The target is HutX from Mailhella, a cytosolic carrier protein involved in heme utilization.

Target sequence: MNSCHYEETLAEKVAAALEQKKPWMLASLAGECGATEKEVAMALPEGMCAFTDGENFTRVWESLGEWEKATFIMQHEGHVIEIACRIPVGKTGHGYYNIMGEGALGGHIKADAIADIAFLSLPFMGLESHSVQFFNGEGRVVFSIYAGREKHVIIPSVKEAFLRLRKDLAA

The site consists largely of loops. Target Pro23, Trp24, Met25, Phe124, Met125 and Leu127 offer nonpolar surface, with charges nearby at Lys22, Lys69, Glu82 and Arg149. The backbone at Lys151 and His152 is available for hydrogen bonding.

The starting design is a 63-residue minibinder: MEEAIFIHSGNEVKIRVFDDNGLIESETLDDEDVEELEKVVEDLIKQLREAGFEVEEIKEEPR

A model of the two together, with the target as the first chain:
Amino acid sequence: MNSCHYEETLAEKVAAALEQKKPWMLASLAGECGATEKEVAMALPEGMCAFTDGENFTRVWESLGEWEKATFIMQHEGHVIEIACRIPVGKTGHGYYNIMGEGALGGHIKADAIADIAFLSLPFMGLESHSVQFFNGEGRVVFSIYAGREKHVIIPSVKEAFLRLRKDLAA
Amino acid sequence: MEEAIFIHSGNEVKIRVFDDNGLIESETLDDEDVEELEKVVEDLIKQLREAGFEVEEIKEEPR
Repeated sequence: MNSCHYEETLAEKVAAALEQKKPWMLASLAGECGATEKEVAMALPEGMCAFTDGENFTRVWESLGEWEKATFIMQHEGHVIEIACRIPVGKTGHGYYNIMGEGALGGHIKADAIADIAFLSLPFMGLESHSVQFFNGEGRVVFSIYAGREKHVIIPSVKEAFLRLRKDLAA
Repeated sequence: MEEAIFIHSGNEVKIRVFDDNGLIESETLDDEDVEELEKVVEDLIKQLREAGFEVEEIKEEPR
């Protein structure tokens, strides 16, 4: 007796993972589904994620400066670095976007290595969450910026700024 | 290893959630309305335990 085996699509795997009622970051969702972070982000249900080209890096980054609170998260080789801060404006030069002012977050970002940017609305166990995800050319997140909270909810002005930026730049 | 840690300090709760692949959630919640904050946190803990996570709560004095 022969049997027919159906292969799940990535969208089906993502939907099944979301039904598990556990928290997800793109990295953990990617691991669960056997795909890249960009691929799982693209497979999220409508309304949860929208993309813009990495050429918009400076416009996106500088718009985040209006957020009253944010958290910068960078993952590297299993290390997770978190900085709760406002997002500083930098200056392009010498092949970098250079963040050299006062504040907790400083550095030099290779903006031309950012291939894609996503506006992600992936809830934490029913708790609203909005973030901007920055992808390299291999579909992996380089770093993320999460909308800040007060009174256990996302700050309304930050949410408004996030949604406005998404509407202006992403399909 | 599916574990979550909730660290309470004053009107703030820091939340870290881990699975076999490492850290999967990092949040900080605060609210001057301690009762409302406790309701949100209690619901989150309930959901995590229903999902199979071991949840530890730690209370720290504010500094």

It meets the target mainly through its second and third strands and its helix. All structures and binding effects here come from computational prediction, not from measurement. Each mutant is built on the working design, meaning the best binder so far.

## Mutant 1

R16N, L29F and D31E alter the starting design. Binder Arg16 forms a salt bridge with target Glu82, Leu29 lies against target Leu127, Arg149 and His152, and Asp31 touches target Lys151 and hydrogen-bonds to His152.

With these in place, the target is predicted to be engaged worse than by the working design. No reliable pose emerges, so the cause stays open.

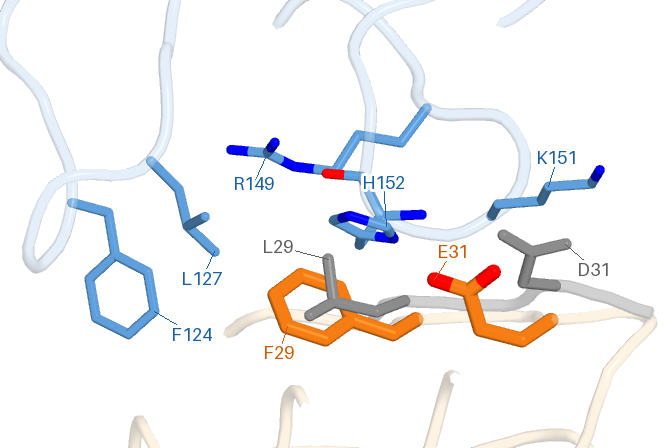
L29F and D31E, with old side chains gray, new ones orange, and target Phe124, Leu127, Arg149, Lys151 and His152 blue. These views use one predicted model apiece and draw its polar contacts as dashes; the description keeps to bonds found in a majority of the models.

## Mutant 2

D31L replaces the loop aspartate bonded to target His152. Q47D replaces a helix glutamine that rests on target Met125 and hydrogen-bonds to its backbone.

In this mutant, the binder's modelled hold is weaker. Its placement is uncertain, but leucine has no side-chain hydrogen-bonding group, and aspartate may be too short to reach Met125.

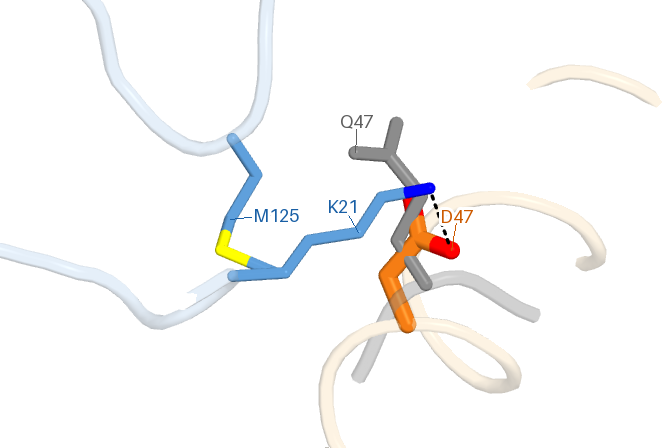
Q47D beside target Lys21 and Met125.

## Mutant 3

I24P changes a third-strand residue touching target Pro23, and L44M a helix residue touching target Phe124 and Met125.

The pair gives a predicted affinity loss, without a dependable pose. Proline lacks a backbone NH and may disturb the strand, though its effect cannot be separated from methionine's.

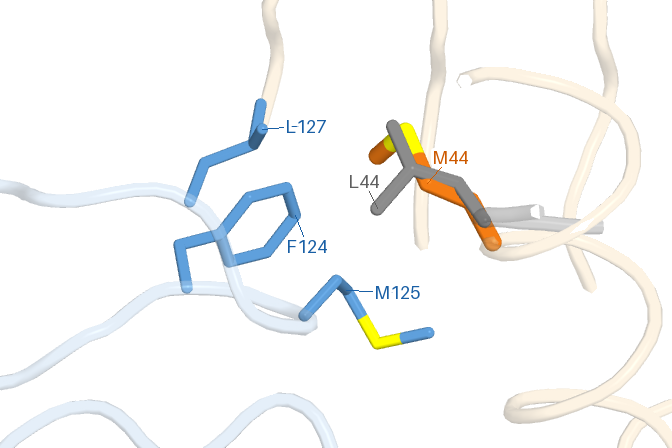
L44M with target Phe124, Met125 and Leu127.

## Mutant 4

E2Y removes a first-strand salt bridge to target Lys22. On the third strand, E25M replaces a glutamate lying against target Phe124, and S26R a serine hydrogen-bonded to target Glu82.

Under these mutations, the interface is expected to become stronger, and all three are carried forward. Binder Tyr2 only grazes target Lys22, but the new methionine covers target Pro23, Trp24, Met25 and Phe124. Binder Arg26 lies against target Ile73 and forms a salt bridge with Glu82, while binder Ile24 gains a backbone hydrogen bond with target Met25. Taking a charge off a nonpolar patch and pairing opposite charges next to it plausibly both help.

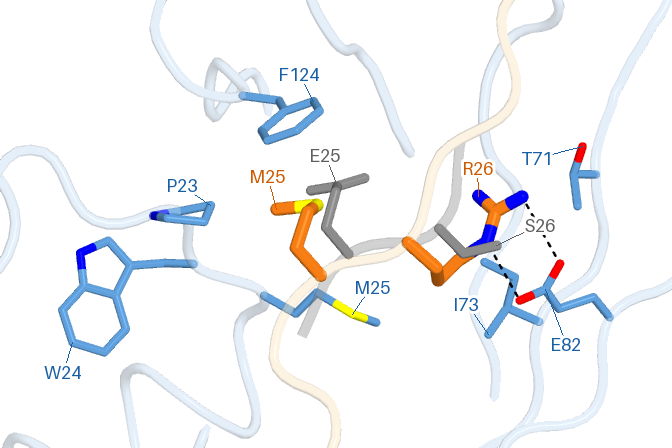
E25M and S26R among target Pro23, Trp24, Met25, Ile73, Glu82 and Phe124.

## Mutant 5

I24T, E27Q and E36S come together. Binder Ile24 touches target Lys22 and Ser28 besides making its backbone bond, Glu27 touches target Phe124 and pairs with Arg149, and Glu36, on the helix, skims target His152.

With these in place, predicted engagement is far worse than for the working design. The pose is unresolved; losing the charge opposite Arg149 is one possible cause.

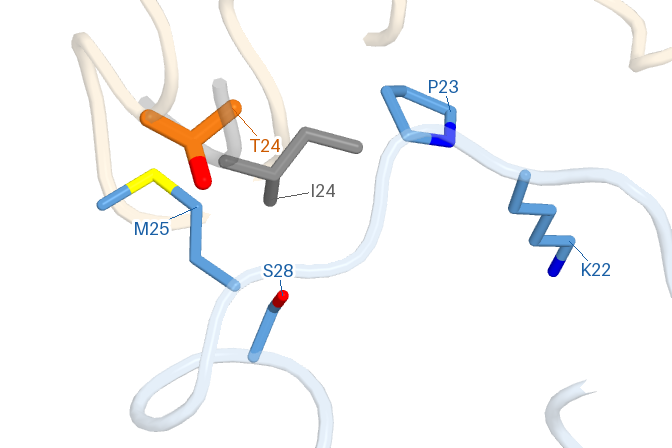
I24T near target Lys22, Pro23, Met25 and Ser28.

## Mutant 6

R26I replaces the arginine at target Ile73 and Glu82, T28E a strand residue hardly reaching target Arg149, and F53V a loop residue against target Lys22 and Pro23.

The computed hold on the target is weaker. No pose is trustworthy, although isoleucine cannot keep the Glu82 salt bridge, which may contribute.

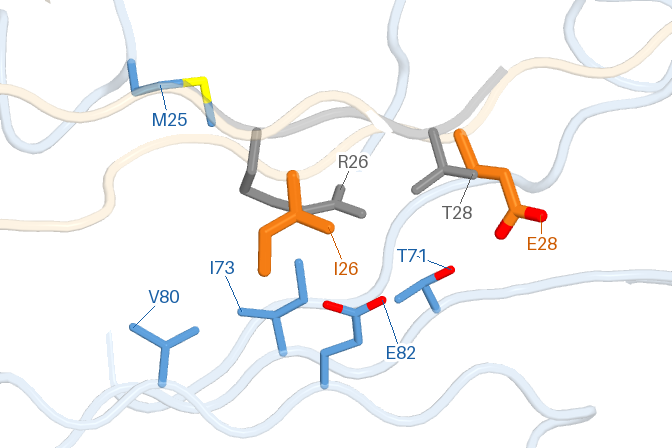
R26I and T28E with target Met25, Ile73, Val80 and Glu82.

## Mutant 7

D30Y changes a third-strand residue whose backbone bonds to target Lys151 and His152. A51W enlarges a helix residue that just brushes target Lys21.

The result is a predicted affinity gain, and this becomes the working design. Binder Tyr30 keeps the backbone bonds and touches target Glu150, while Trp51 spreads over target Lys21, Lys22, Pro23 and Met125. Binder Ile24 gains a backbone hydrogen bond to target Ser28. The added contact may outweigh losing the binder's Gln47 hydrogen bond and its Leu48 and Phe53 contacts with target Pro23.

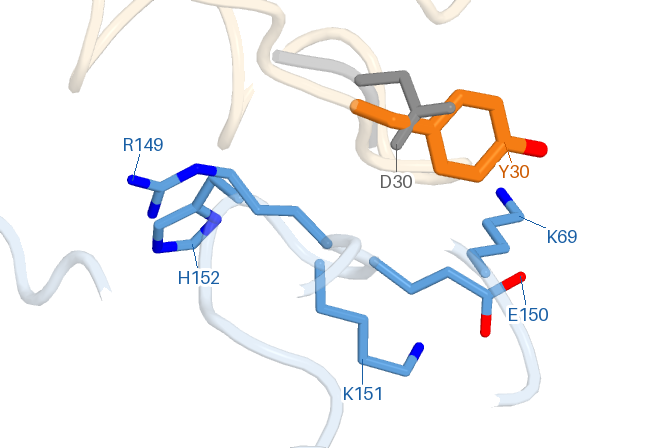
D30Y alongside target Lys69, Glu150, Lys151 and His152.

## Mutant 8

L23V shortens a loop residue touching target Met25 and Val80, W51A removes the tryptophan spanning target Lys21 to Pro23 and Met125, and F53L replaces the ring against target Lys22.

Under these mutations, the modelled interface becomes much weaker. Binder Val23 trades target Val80 for Ala27 and Ser28, Ala51 reaches only target Lys21, and Leu53 has no lasting contact. Binder Ile24 also loses its backbone bond to target Met25, so a shift at this end of the strand may matter alongside the lost bulk.

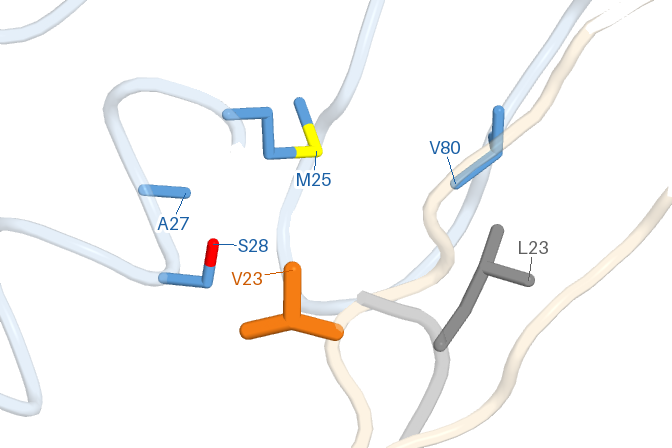
L23V with target Met25, Ala27, Ser28 and Val80.

## Mutant 9

L23I reshapes the leucine against target Met25 and Val80, and L48K replaces a helix leucine against target Met125.

With both in place, the target is predicted to be engaged far worse. The binder cannot be placed reliably, but a charge beside nonpolar Met125 is a plausible penalty.

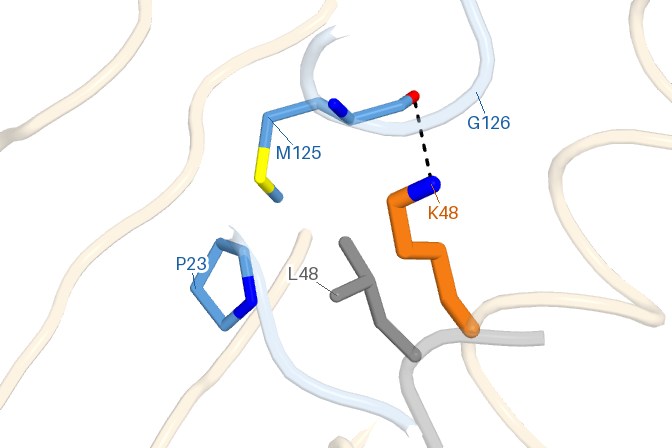
L48K near target Pro23, Met125 and Gly126.

## Mutant 10

Y30D restores aspartate where tyrosine touches target Glu150. On the helix, E36I changes a residue without a stable target contact, and L44I one against target Phe124 and Met125.

In this mutant, the predicted hold is stronger, and all three enter the working design. Binder Asp30 keeps the backbone bonds and now forms a salt bridge with target Lys69. Binder Ile44 keeps leucine's partners, Ile36 grazes target His152, and Leu48 regains target Pro23. The charge pair may help, though no mutation is isolated.

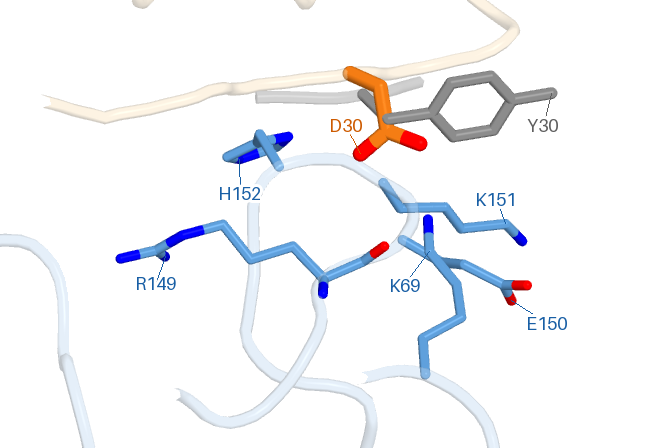
Y30D with target Lys69, Glu150, Lys151 and His152.

## Mutant 11

M25A trims the binder methionine touching target Pro23, Met25 and Phe124. W51L shrinks the tryptophan covering target Lys21, Lys22, Pro23 and Met125.

The pair yields a predicted affinity gain and is kept. Binder Ala25 sits against target Pro23, Trp24 and Phe124, while Leu51 touches only target Lys21. Binder Tyr2 loses a hydrogen bond to target Lys22, and Ile44 leaves target Phe124. These contacts do not readily explain the gain; perhaps alanine lets the strand settle more comfortably.

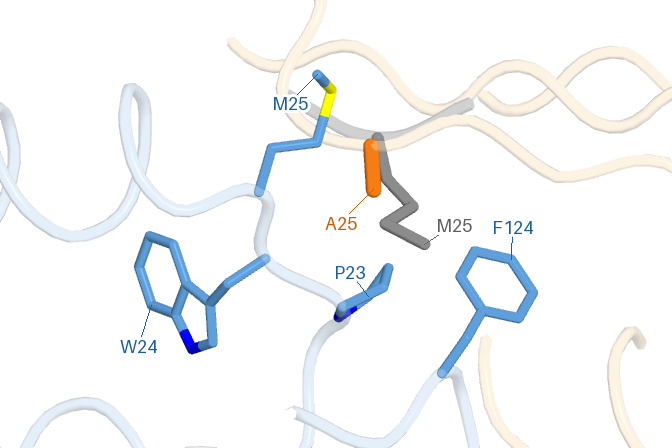
M25A against target Pro23, Trp24, Met25 and Phe124.

## Mutant 12

D19Y replaces a loop aspartate paired with target Lys22, A25V the alanine against target Pro23, Trp24 and Phe124, and D31F the aspartate bonded to target His152.

Under this set, the interface is expected to weaken greatly. No credible pose is found. Losing polar partners or crowding position 25 with a branched side chain could each contribute.

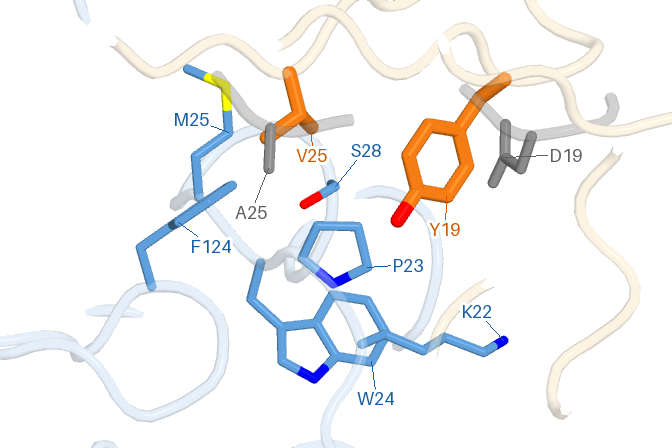
A25V and D19Y with target Lys22, Pro23, Trp24 and Phe124.

## Mutant 13

V17A, A25N and L29V alter nonpolar strand contacts. Binder Val17 touches target Pro23, Ala25 touches target Pro23, Trp24 and Phe124, and Leu29 touches target Leu127 and Arg149.

With these in place, computed engagement is far worse, and the new contacts are uncertain. Smaller hydrophobic residues and a polar amide probably suit this surface poorly.

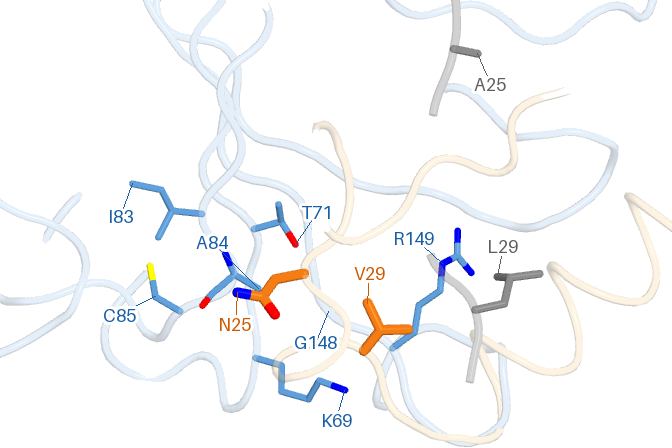
A25N and L29V, overlaid on the working design's pose, with target Lys69, Thr71, Ile83 and Arg149.

## Mutant 14

R16P and E27L replace the binder's salt-bridge partners for target Glu82 and Arg149, respectively. Q47D shortens the glutamine resting on target Met125.

Here the binder's predicted hold is much weaker. Its Pro16 makes no persistent contact, Leu27 retains only target Phe124, and Asp47 scarcely reaches target Met125. Binder Asp19 also parts from target Lys22. The lost salt bridges, and proline within a strand, are likely causes.

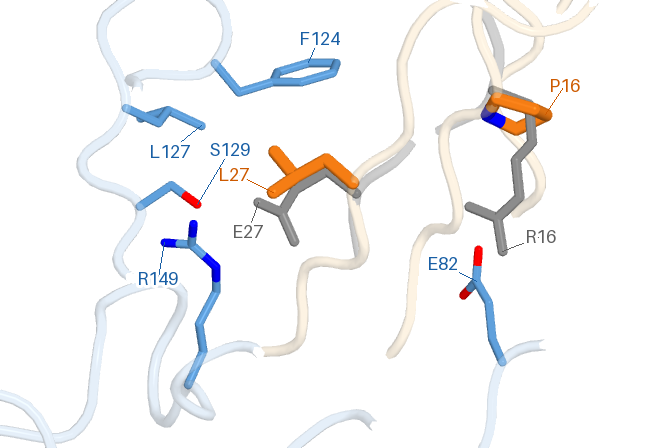
E27L and R16P with target Glu82, Phe124 and Arg149.

## Mutant 15

R26M replaces the arginine that lies along target Met25 and Ile73 and pairs with Glu82. Q47D and L48V shorten helix residues on target Met125, the leucine also touching target Pro23.

This mutant shows a predicted affinity loss. Binder Met26 keeps arginine's neighbours without the salt bridge, Asp47 barely meets target Met125, and Val48 loses target Pro23. Both the missing charge and thinner helix packing may count.

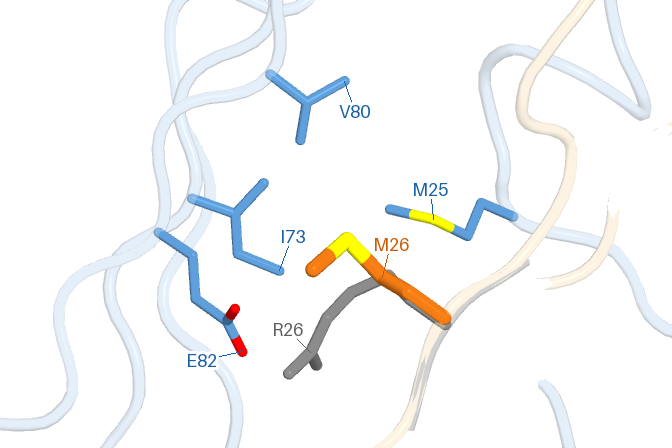
R26M among target Met25, Ile73, Val80 and Glu82.

## Mutant 16

L29Y replaces the leucine against target Leu127 and Arg149, and Q47Y the glutamine against target Met125.

Under these mutations, the computed interface becomes far weaker. Binder Tyr29 adds target Phe124 and His152, and Tyr47 hydrogen-bonds to the backbone of target Lys21. However, binder Ile44 loses target Met125 and Leu51 loses target Lys21. The rings may make their new contacts by propping the helix away.

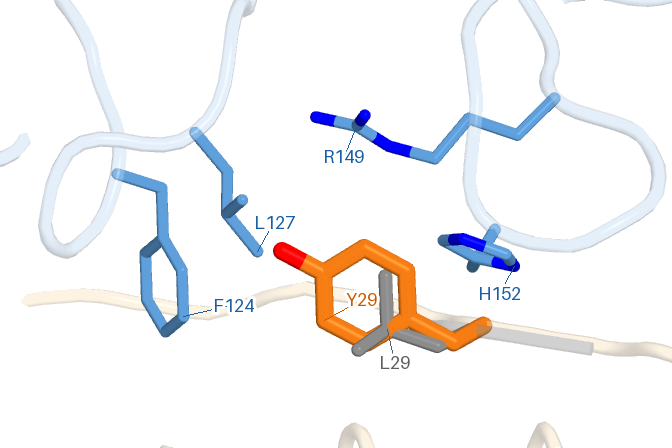
L29Y with target Phe124, Leu127, Arg149 and His152.

## Mutant 17

R26P removes the arginine paired with target Glu82. D30E lengthens the aspartate that pairs with target Lys69 and makes backbone bonds to Lys151 and His152.

With both in place, the target is expected to be engaged far worse. No firm pose results, but proline cannot supply the charge and may distort the third strand.

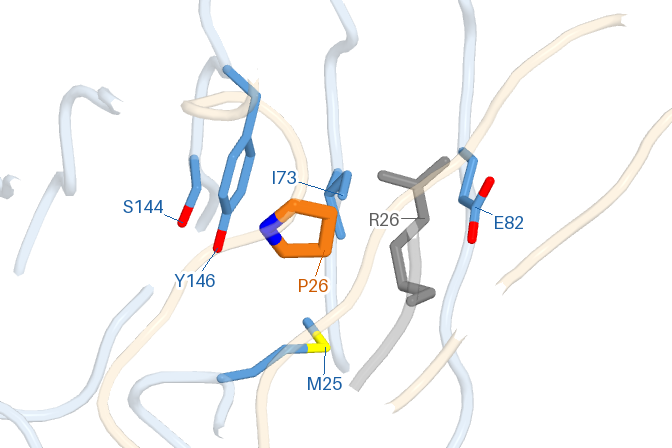
R26P, overlaid on the working design's pose, with target Met25, Ile73 and Glu82.

## Mutant 18

R26Y replaces the arginine at target Met25, Ile73 and Glu82, and D31E extends the aspartate at target Lys151 and His152.

In this mutant, the modelled hold is much weaker. Binder Tyr26 touches target Met25, Ile73 and Val80 and hydrogen-bonds to Gln75, but leaves Glu82. Binder Leu29 loses target Arg149. Because binder Glu31 keeps aspartate's contacts, the missing salt bridge seems the likelier cause, though it is not tested alone.

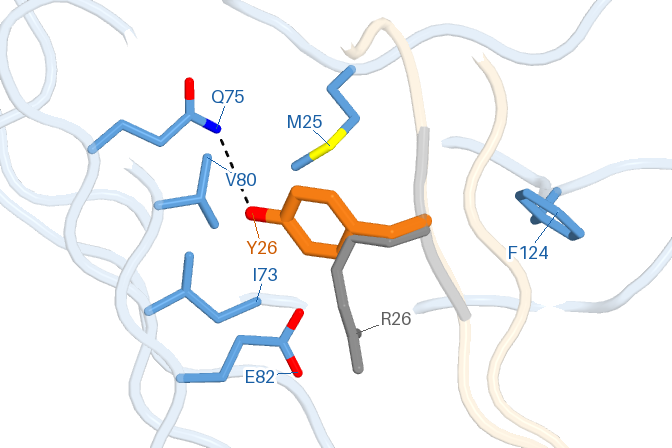
R26Y near target Met25, Ile73, Gln75, Val80 and Glu82.

## Mutant 19

D30N neutralizes the partner of target Lys69, and L48N replaces the leucine against target Pro23 and Met125.

The pair brings a predicted affinity loss. Binder Asn30 keeps the backbone bonds without the salt bridge, Asn48 only skims target Met125, and Asp19 separates from target Lys22. Reduced charge pairing and poorer nonpolar coverage may both contribute.

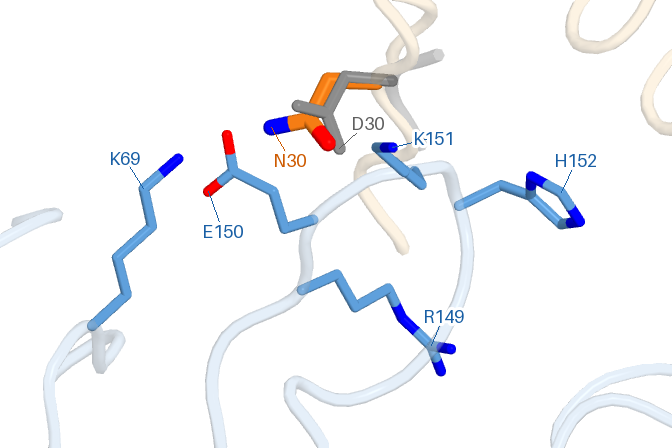
D30N beside target Lys69, Lys151 and His152.

## The resulting design

The best design is mutant 11: MYEAIFIHSGNEVKIRVFDDNGLIARETLDDEDVEILEKVVEDIIKQLRELGFEVEEIKEEPR

It differs from the start by E2Y, E25A, S26R, E36I, L44I and A51L. It is predicted to bind far better, and its interface is modelled with confidence.

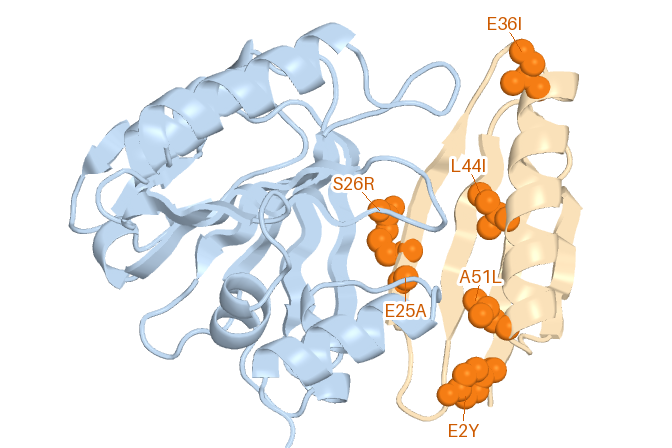
The whole final complex, with the target pale blue, the binder pale orange and side chains that differ from the start as orange spheres.

## What the target wants

Every mutant combines changes, so single-position preferences remain inferences. The predictions favor a third strand anchored by backbone hydrogen bonds at both ends: binder Ile24 to target Met25, and binder Asp30 to target Lys151 and His152.

They also favor matched charges. Binder Arg26 joins Arg16 at target Glu82, and every mutant replacing either fares worse. Acidic binder residues at 19, 27 and 30 meet target Lys22, Arg149 and Lys69, respectively, while binder Asp31 hydrogen-bonds to target His152.

On the nonpolar surface, modest aliphatic side chains are favored. Binder Ala25 fits target Pro23, Trp24 and Phe124, with methionine also accommodated. Binder Leu23 meets target Val80, Leu29 meets target Leu127, and Ile44 and Leu48 cover target Met125 together with binder Gln47. Binder position 51 does not need tryptophan's bulk.

The predictions argue against proline in the binder's contacting strands, aspartate at 47, polar or charged residues at 48, and aromatic rings at 29, even where a ring touches more of the target.